# Fitting a nanobody to a CoA-binding domain

A tyrosine sits at the start of a helix, offering a binder both an aromatic ring and a backbone to hydrogen-bond with. It belongs to our target, a CoA-binding domain-containing protein from Lentisphaera.

Here is the target sequence: MKTTLIIGATPRPSSYANKAMLELEEHGHKTLLYNPLGRAIDDRKIHTEIAQISEPVDTITLYVRPARLQPIVEELIALKPKRIIFNPGTEDADIMQSFKDSEIEALEACTLVMLRTGQY

And here is our starting nanobody: QVQLQESGGGLVQPGGSLRLSCAASGRISSTAVFSWFRQAPGKEREFVATAYRSSGTTFYADSVQGRFTVSRDNAKNTVYLQMNSLKPEDTAVYYCAIYNMPSSEELEIYWGQGTQVTVSS

Backbone model:
Amino acid sequence: MKTTLIIGATPRPSSYANKAMLELEEHGHKTLLYNPLGRAIDDRKIHTEIAQISEPVDTITLYVRPARLQPIVEELIALKPKRIIFNPGTEDADIMQSFKDSEIEALEACTLVMLRTGQY
Amino acid sequence: QVQLQESGGGLVQPGGSLRLSCAASGRISSTAVFSWFRQAPGKEREFVATAYRSSGTTFYADSVQGRFTVSRDNAKNTVYLQMNSLKPEDTAVYYCAIYNMPSSEELEIYWGQGTQVTVSS
Repeated sequence: MKTTLIIGATPRPSSYANKAMLELEEHGHKTLLYNPLGRAIDDRKIHTEIAQISEPVDTITLYVRPARLQPIVEELIALKPKRIIFNPGTEDADIMQSFKDSEIEALEACTLVMLRTGQY
Repeated sequence: QVQLQESGGGLVQPGGSLRLSCAASGRISSTAVFSWFRQAPGKEREFVATAYRSSGTTFYADSVQGRFTVSRDNAKNTVYLQMNSLKPEDTAVYYCAIYNMPSSEELEIYWGQGTQVTVSS
């Protein structure tokens, strides 16, 4: 079980972020949901600030573009996750280097494919 | 619609090598992910290796780590599996699969027909 923080959680069922939330749960992973807009996803808790997250985070999975990620990079590093996954469209070399410099594994991968191939 | 064609299977002695190819045709997204799976007689299909089209990211099953290498030629929409130090337990039908992402909201999977690899003295 890997507690996973989803950056860019959304109620839209067709989005990759929403699909990843559901498939992570189906694979027995606890999900923590972050979106500054705070849109409701059924009865799930949505964190609108990283500081609201008080439990250990194993993995961060990204579903926001680099411009939206940049302001929270230091807060994410402070969570001390083991790894961070840059899903397609979220990659940025400088941001990835910041995580690597803090000894956090930075992966360019697709969370859904990792789950479906057993590589999560 | 995507079509996959595997090639390169055959009979090889233990310790030998084979190189499998998987050529993809059709509409393939820039973010597509190629995977190799295998299925031995009487067993479930299992993951072997993954190659990401847009990045250098690769993953390997523990049983093949260090012996198999996956690579890609994006210009030819082709992925390769170099299999070294082959063992009898590597005997299986090897399948290529592609996880195609033609839009931000679609994830499609396509399978090849498979190619037989037999490792036997």

Every structure and change in binding we discuss comes from a model's calculation, with nothing measured. Numbering runs sequentially along each chain, without an antibody scheme.

At the outset, the binder's CDR3 reaches that tyrosine, Tyr16, and the target helix around Val113. CDR2 lies along target residues Glu108 to Cys110, and CDR1 touches target Pro88. Each variant mutates the baseline, our best design so far.

## Y99F/M101F

We begin with Y99F/M101F in CDR3, which is predicted to bind worse. Binder Phe99 keeps the tyrosine's contacts with target Val113, Arg116 and Thr117. Phe101 reaches beyond target Tyr16 to Cys110 and Val113, while binder Leu107 shifts from target Leu112 to Arg116. The missing hydroxyl or the bulkier ring could be responsible, and we keep neither mutation.

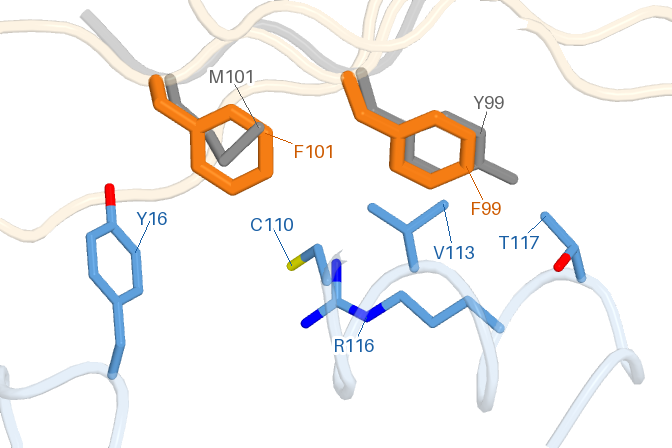
Y99F/M101F beside target Tyr16, Cys110, Val113, Arg116 and Thr117, with old side chains gray, new ones orange and target residues blue. Each close-up shows one of several predicted models, with close polar atoms joined by dashes; the description keeps to bonds found in a majority of the models.

## I109E

The calculation favors I109E. This CDR3 isoleucine has no stable contact, whereas the glutamate grazes target Arg116. Binder Phe37 also gains target Thr117, and binder Leu107 gains Arg116. Opposite charges may help, though no salt bridge appears. This becomes our baseline.

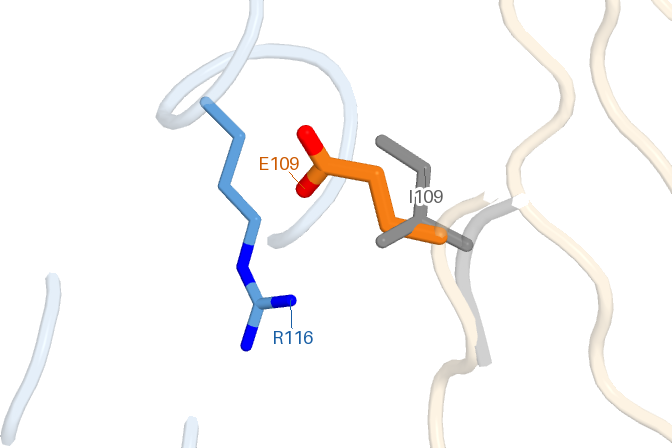
I109E with target Arg116.

## F59Y/S104N/L107N

With F59Y/S104N/L107N, the nanobody is far less likely to bind, by the model. In the baseline, CDR2's Phe59 rests against target Ala109, Met114 and Gln119. In CDR3, Leu107 rests against target Leu112 and Arg116, and Ser104 brushes target Ser14 and Tyr16. The model cannot place the variant reliably. Making two greasy contacts more polar is a plausible cause, and we leave it behind.

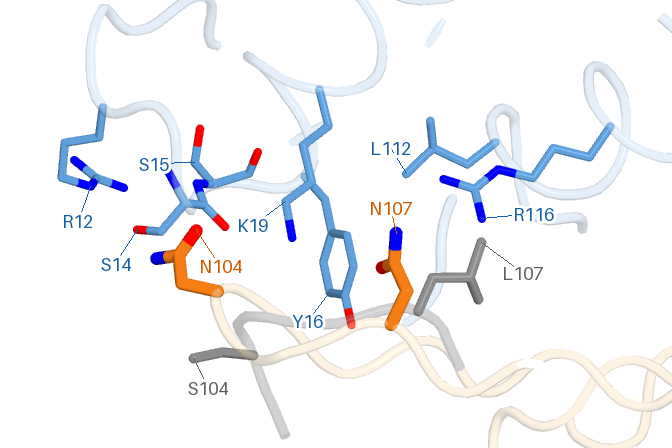
L107N and S104N, laid onto the earlier design's pose, near target Ser14, Tyr16, Leu112 and Arg116.

## F59Y/E106L

F59Y/E106L is predicted to diminish binding sharply. Binder Tyr59 leaves the phenylalanine's patch, touching target Leu107 and hydrogen-bonding to the backbone of target Glu108. Binder Ser55 and Thr57 lose their bonds to that backbone. In CDR3, Leu106 preserves the main-chain bond to target Tyr16. That makes a disrupted CDR2 the likelier explanation, though neither mutation is isolated. The baseline stands.

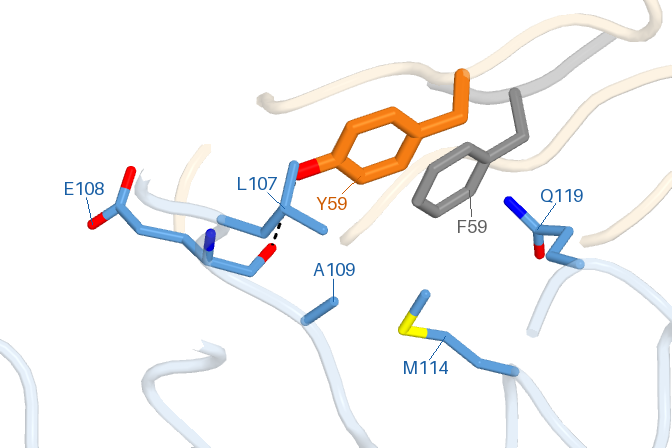
F59Y among target Leu107, Glu108, Ala109, Met114 and Gln119.

## P102T/E109L

Next comes P102T/E109L, predicted to bind better. Binder Thr102 just reaches target Tyr16, which the proline did not steadily touch, and Leu109 gives up the light contact with target Arg116. Around them CDR3 resettles: Met101 gains target Pro88, Glu105 moves from target Ser14 to Ser15 and Tyr16, and Ser103 loses its bond to Tyr16.

Removing proline may free the loop to fit differently. Evidently a negative charge at 109 is dispensable here. We carry both mutations forward.

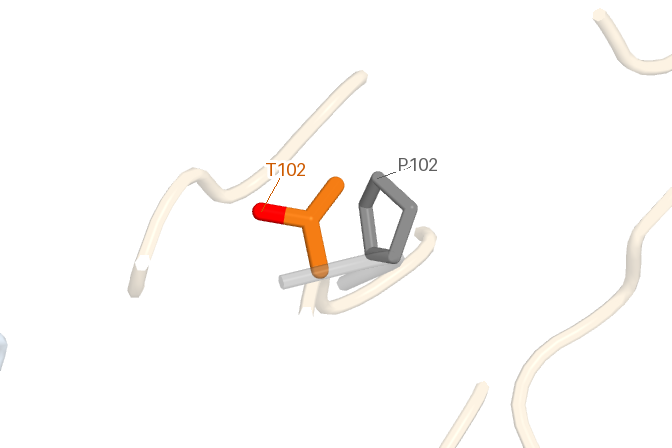
P102T, with no target residue close enough to be drawn.

## Y52V/E106T

The calculation strongly disfavors Y52V/E106T. CDR2's Tyr52 normally lies against target Ala109 and Cys110 and hydrogen-bonds to the Cys110 backbone, while binder Glu106 bonds to target Tyr16 through its main chain. The variant has no trustworthy docked structure. Valine lacks tyrosine's reach and hydroxyl, so I suspect it, without being able to clear the threonine. We drop both.

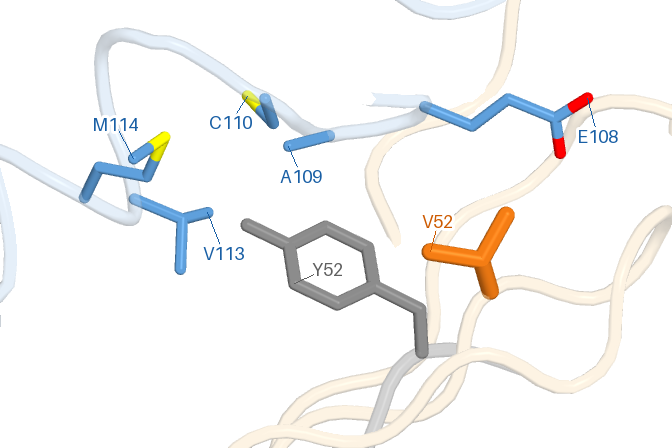
Y52V near target Glu108, Ala109, Cys110, Val113 and Met114.

## M101L

On its own, M101L leaves predicted binding about the same. The leucine retains target Tyr16 and Cys110 but lets go of Pro88. Binder Thr102 gains a backbone bond to Tyr16, and binder Leu107 loses target Val113. Either flexible hydrophobic side chain seems to serve, and methionine stays in the baseline.

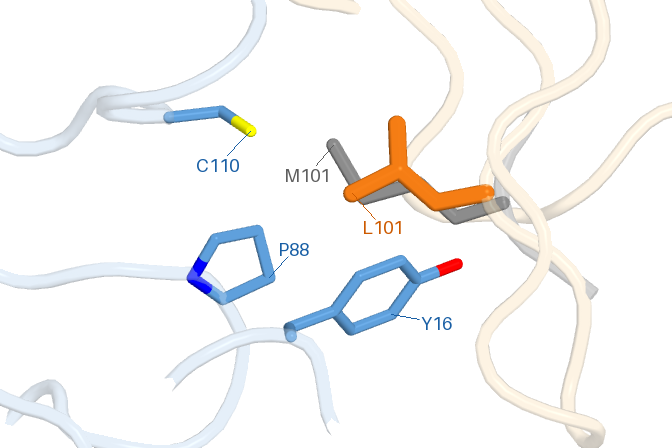
M101L beside target Tyr16, Pro88 and Cys110.

## S55D

S55D is predicted to bind much worse. CDR2's Ser55 nestles against target Glu108 and hydrogen-bonds to its backbone. Aspartate instead puts a negative charge beside that glutamate, and binder Tyr52 loses its bond to target Cys110. Repulsion probably unsettles the loop, so we keep serine.

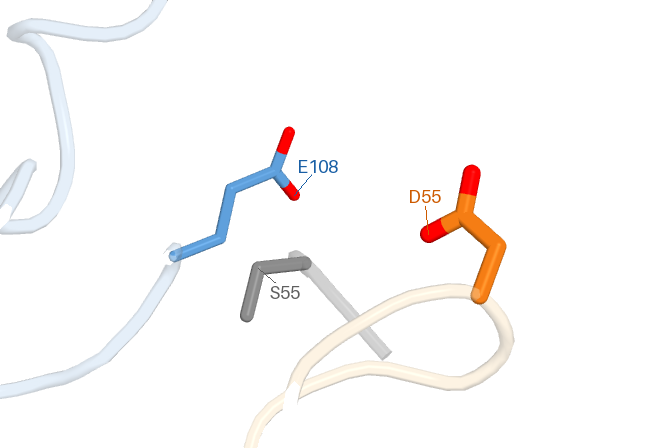
S55D by target Glu108, with the old binder laid onto the new pose.

## S55Y

What about S55Y? It is less likely to bind, by the model. The binder's new ring only skims target Glu108, the serine's hydrogen bond is gone, and binder Tyr52 again loses its bond to target Cys110. Even without a charge, a large side chain seems a poor substitute. Serine stays.

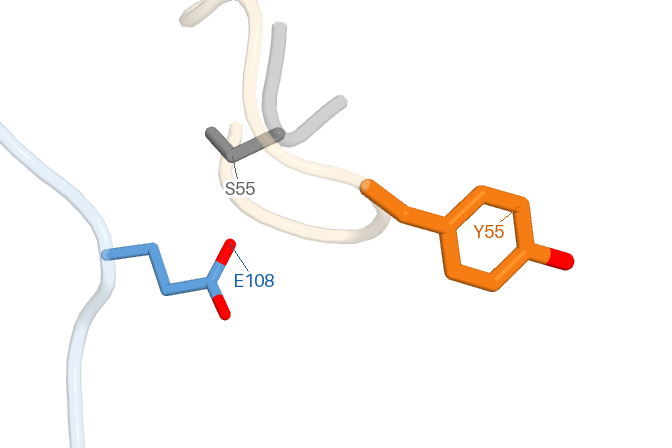
S55Y next to target Glu108.

## E106S

E106S makes essentially no difference to predicted binding. Serine forms the same main-chain bond to target Tyr16 as the binder's glutamate, which suggests that the acidic side chain contributes little. The baseline is unchanged.

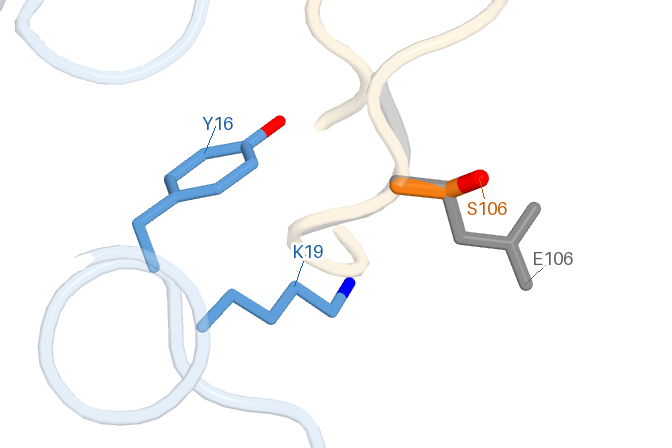
E106S near target Tyr16 and Lys19.

## T31W/M101L/E108T

The combination T31W/M101L/E108T is predicted to boost binding. In CDR1, Trp31 extends the threonine's contact with target Pro88 to Gly89. Proline's ring and glycine's exposed backbone make a natural resting place for a flat aromatic group.

Binder Leu101 behaves as it did alone, when the outcome was neutral, and binder position 108 has no lasting contact before or after. Tryptophan is thus the likeliest contributor, although it is not isolated here. All three enter the baseline.

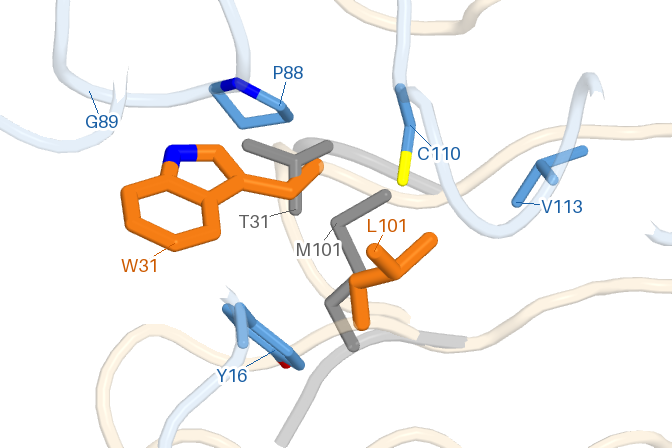
M101L and T31W with target Tyr16, Pro88, Gly89, Cys110 and Val113.

## F59L/Y99A/E106K

For F59L/Y99A/E106K, the model makes binding far less likely. Binder Leu59 keeps only faint contact with target Leu107 and Gln119, abandoning Ala109 and Met114. Binder Ala99 scarcely reaches target Val113 and loses Arg116 and Thr117. Lys106 maintains the backbone bond to target Tyr16. Removing both rings probably uncovers too much of the helix, and we keep the baseline.

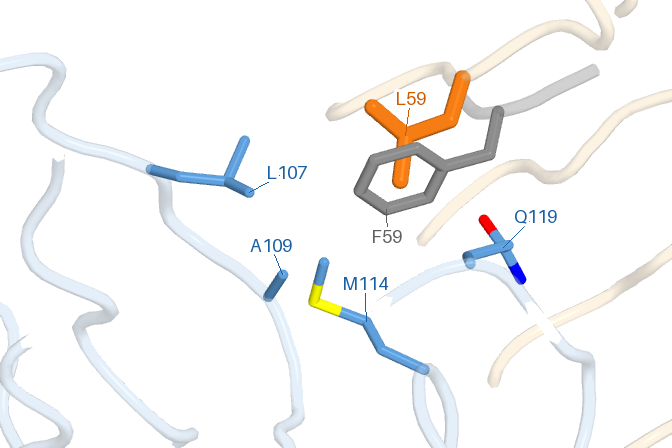
F59L facing target Leu107, Ala109, Met114 and Gln119.

## S55L/T57S/E105M

S55L/T57S/E105M is heavily disfavored by the calculation. In CDR2, Ser57 still bonds to the backbone of target Glu108, but Leu55 loses touch with the target, and Tyr52 loses its bond to target Cys110.

In CDR3, Glu105 had a salt bridge to target Arg12 and hydrogen bonds with Tyr16 and Lys19. Methionine merely leans on Tyr16. Either loop's losses could explain the outcome, and we adopt nothing.

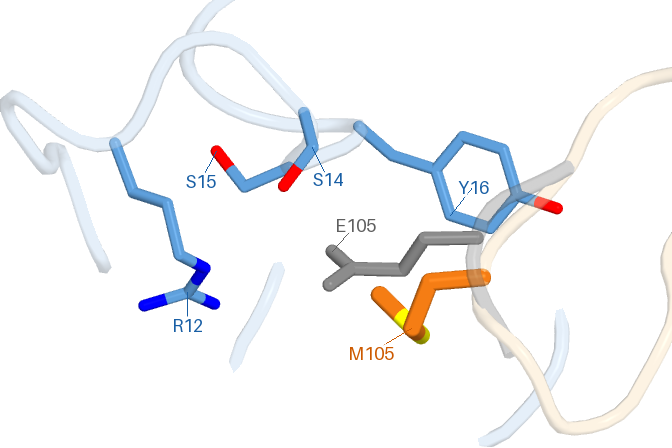
E105M near target Arg12, Ser14, Ser15 and Tyr16.

## W31N

The single mutation W31N is predicted to bind worse. Asparagine still touches target Pro88 but loses Gly89, and binder Phe59 slips off target Leu107. This supports the idea that a broad ring suits the target's loop. We retain tryptophan.

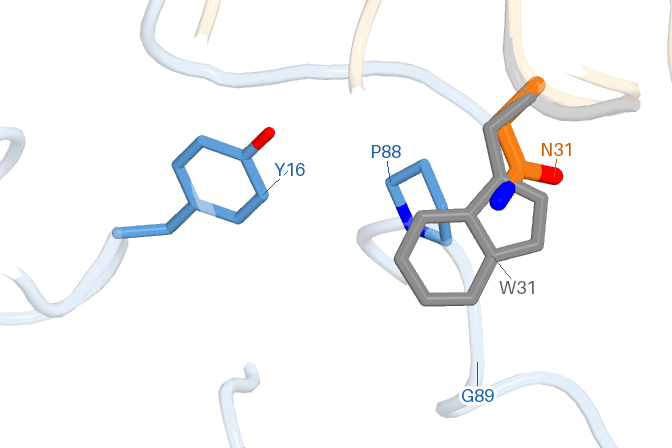
W31N with target Tyr16, Pro88 and Gly89.

## W31N/L101F

By the model, W31N/L101F is less likely to bind than the baseline. Binder Asn31 again misses target Gly89. Phe101 adds target Pro88 to the leucine's contacts, but binder Thr102 and Glu105 lose hydrogen bonds to target Tyr16. The added ring does not make up for the tryptophan, so the baseline holds.

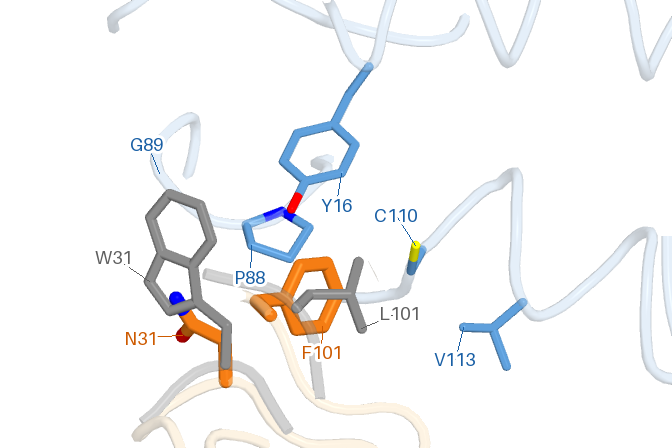
L101F and W31N among target Tyr16, Pro88, Gly89, Cys110 and Val113.

## W31V/S55Y/L101I

Now take W31V/S55Y/L101I, which is predicted to diminish binding. Binder Val31 loses target Gly89, while Ile101 matches leucine's contacts. This time binder Tyr55 settles against target Pro88, Glu91, Glu108 and Ala109, trading serine's backbone bond for a bond to Glu91. Meanwhile binder Tyr52 stops packing against target Cys110, and Phe59 leaves target Ala109. The new contacts apparently fail to repay the losses, and we discard the variant.

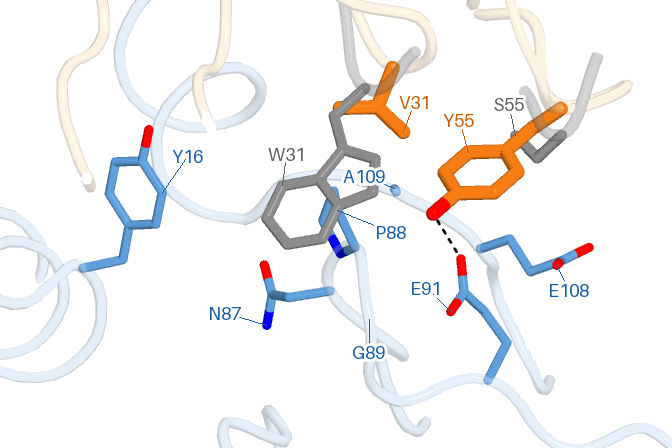
S55Y and W31V near target Pro88, Gly89, Glu91, Glu108 and Ala109.

## What this target wants

Our best design carries T31W/M101L/P102T/E108T/I109L. It is predicted to bind far better than the start, with a confidently modelled interface.

Its sequence is: QVQLQESGGGLVQPGGSLRLSCAASGRISSWAVFSWFRQAPGKEREFVATAYRSSGTTFYADSVQGRFTVSRDNAKNTVYLQMNSLKPEDTAVYYCAIYNLTSSEELTLYWGQGTQVTVSS

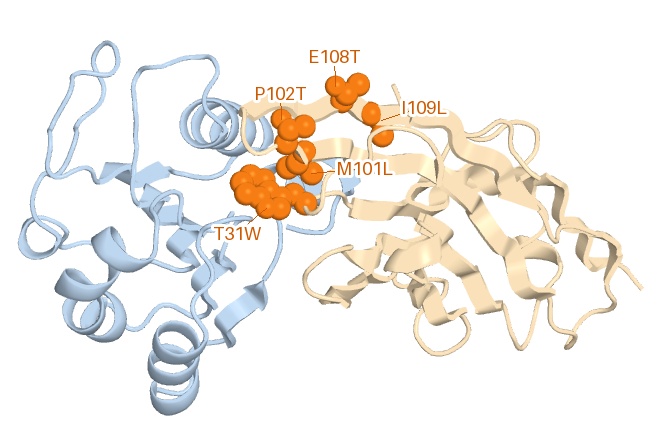
The final complex, with the target pale blue, the binder pale orange and side chains that differ from the start as orange spheres.

The predictions favor aromatic coverage: binder Trp31 over target Pro88 and Gly89, Tyr52 at target Cys110, Phe59 by target Met114, and Tyr99 along the helix from target Val113 to Thr117. They also favor small hydroxyl side chains at binder positions 55 and 57 for the backbone of target Glu108.

In CDR3, the favored design has Glu105 paired with target Arg12, Leu107 against target Leu112, and threonine replacing proline at 102. Position 101 accepts leucine or methionine against target Tyr16. Position 106 binds through its backbone in the model and tolerates serine.

The calculations argue most directly against acid or bulk at binder position 55, and against shrinking Trp31. Support for positions 52, 57, 59, 99, 102, 105 and 107 is less direct, resting on contacts and combined mutations. Throughout, be wary of buying new contacts at the cost of CDR2's hydrogen bonds to the target backbone.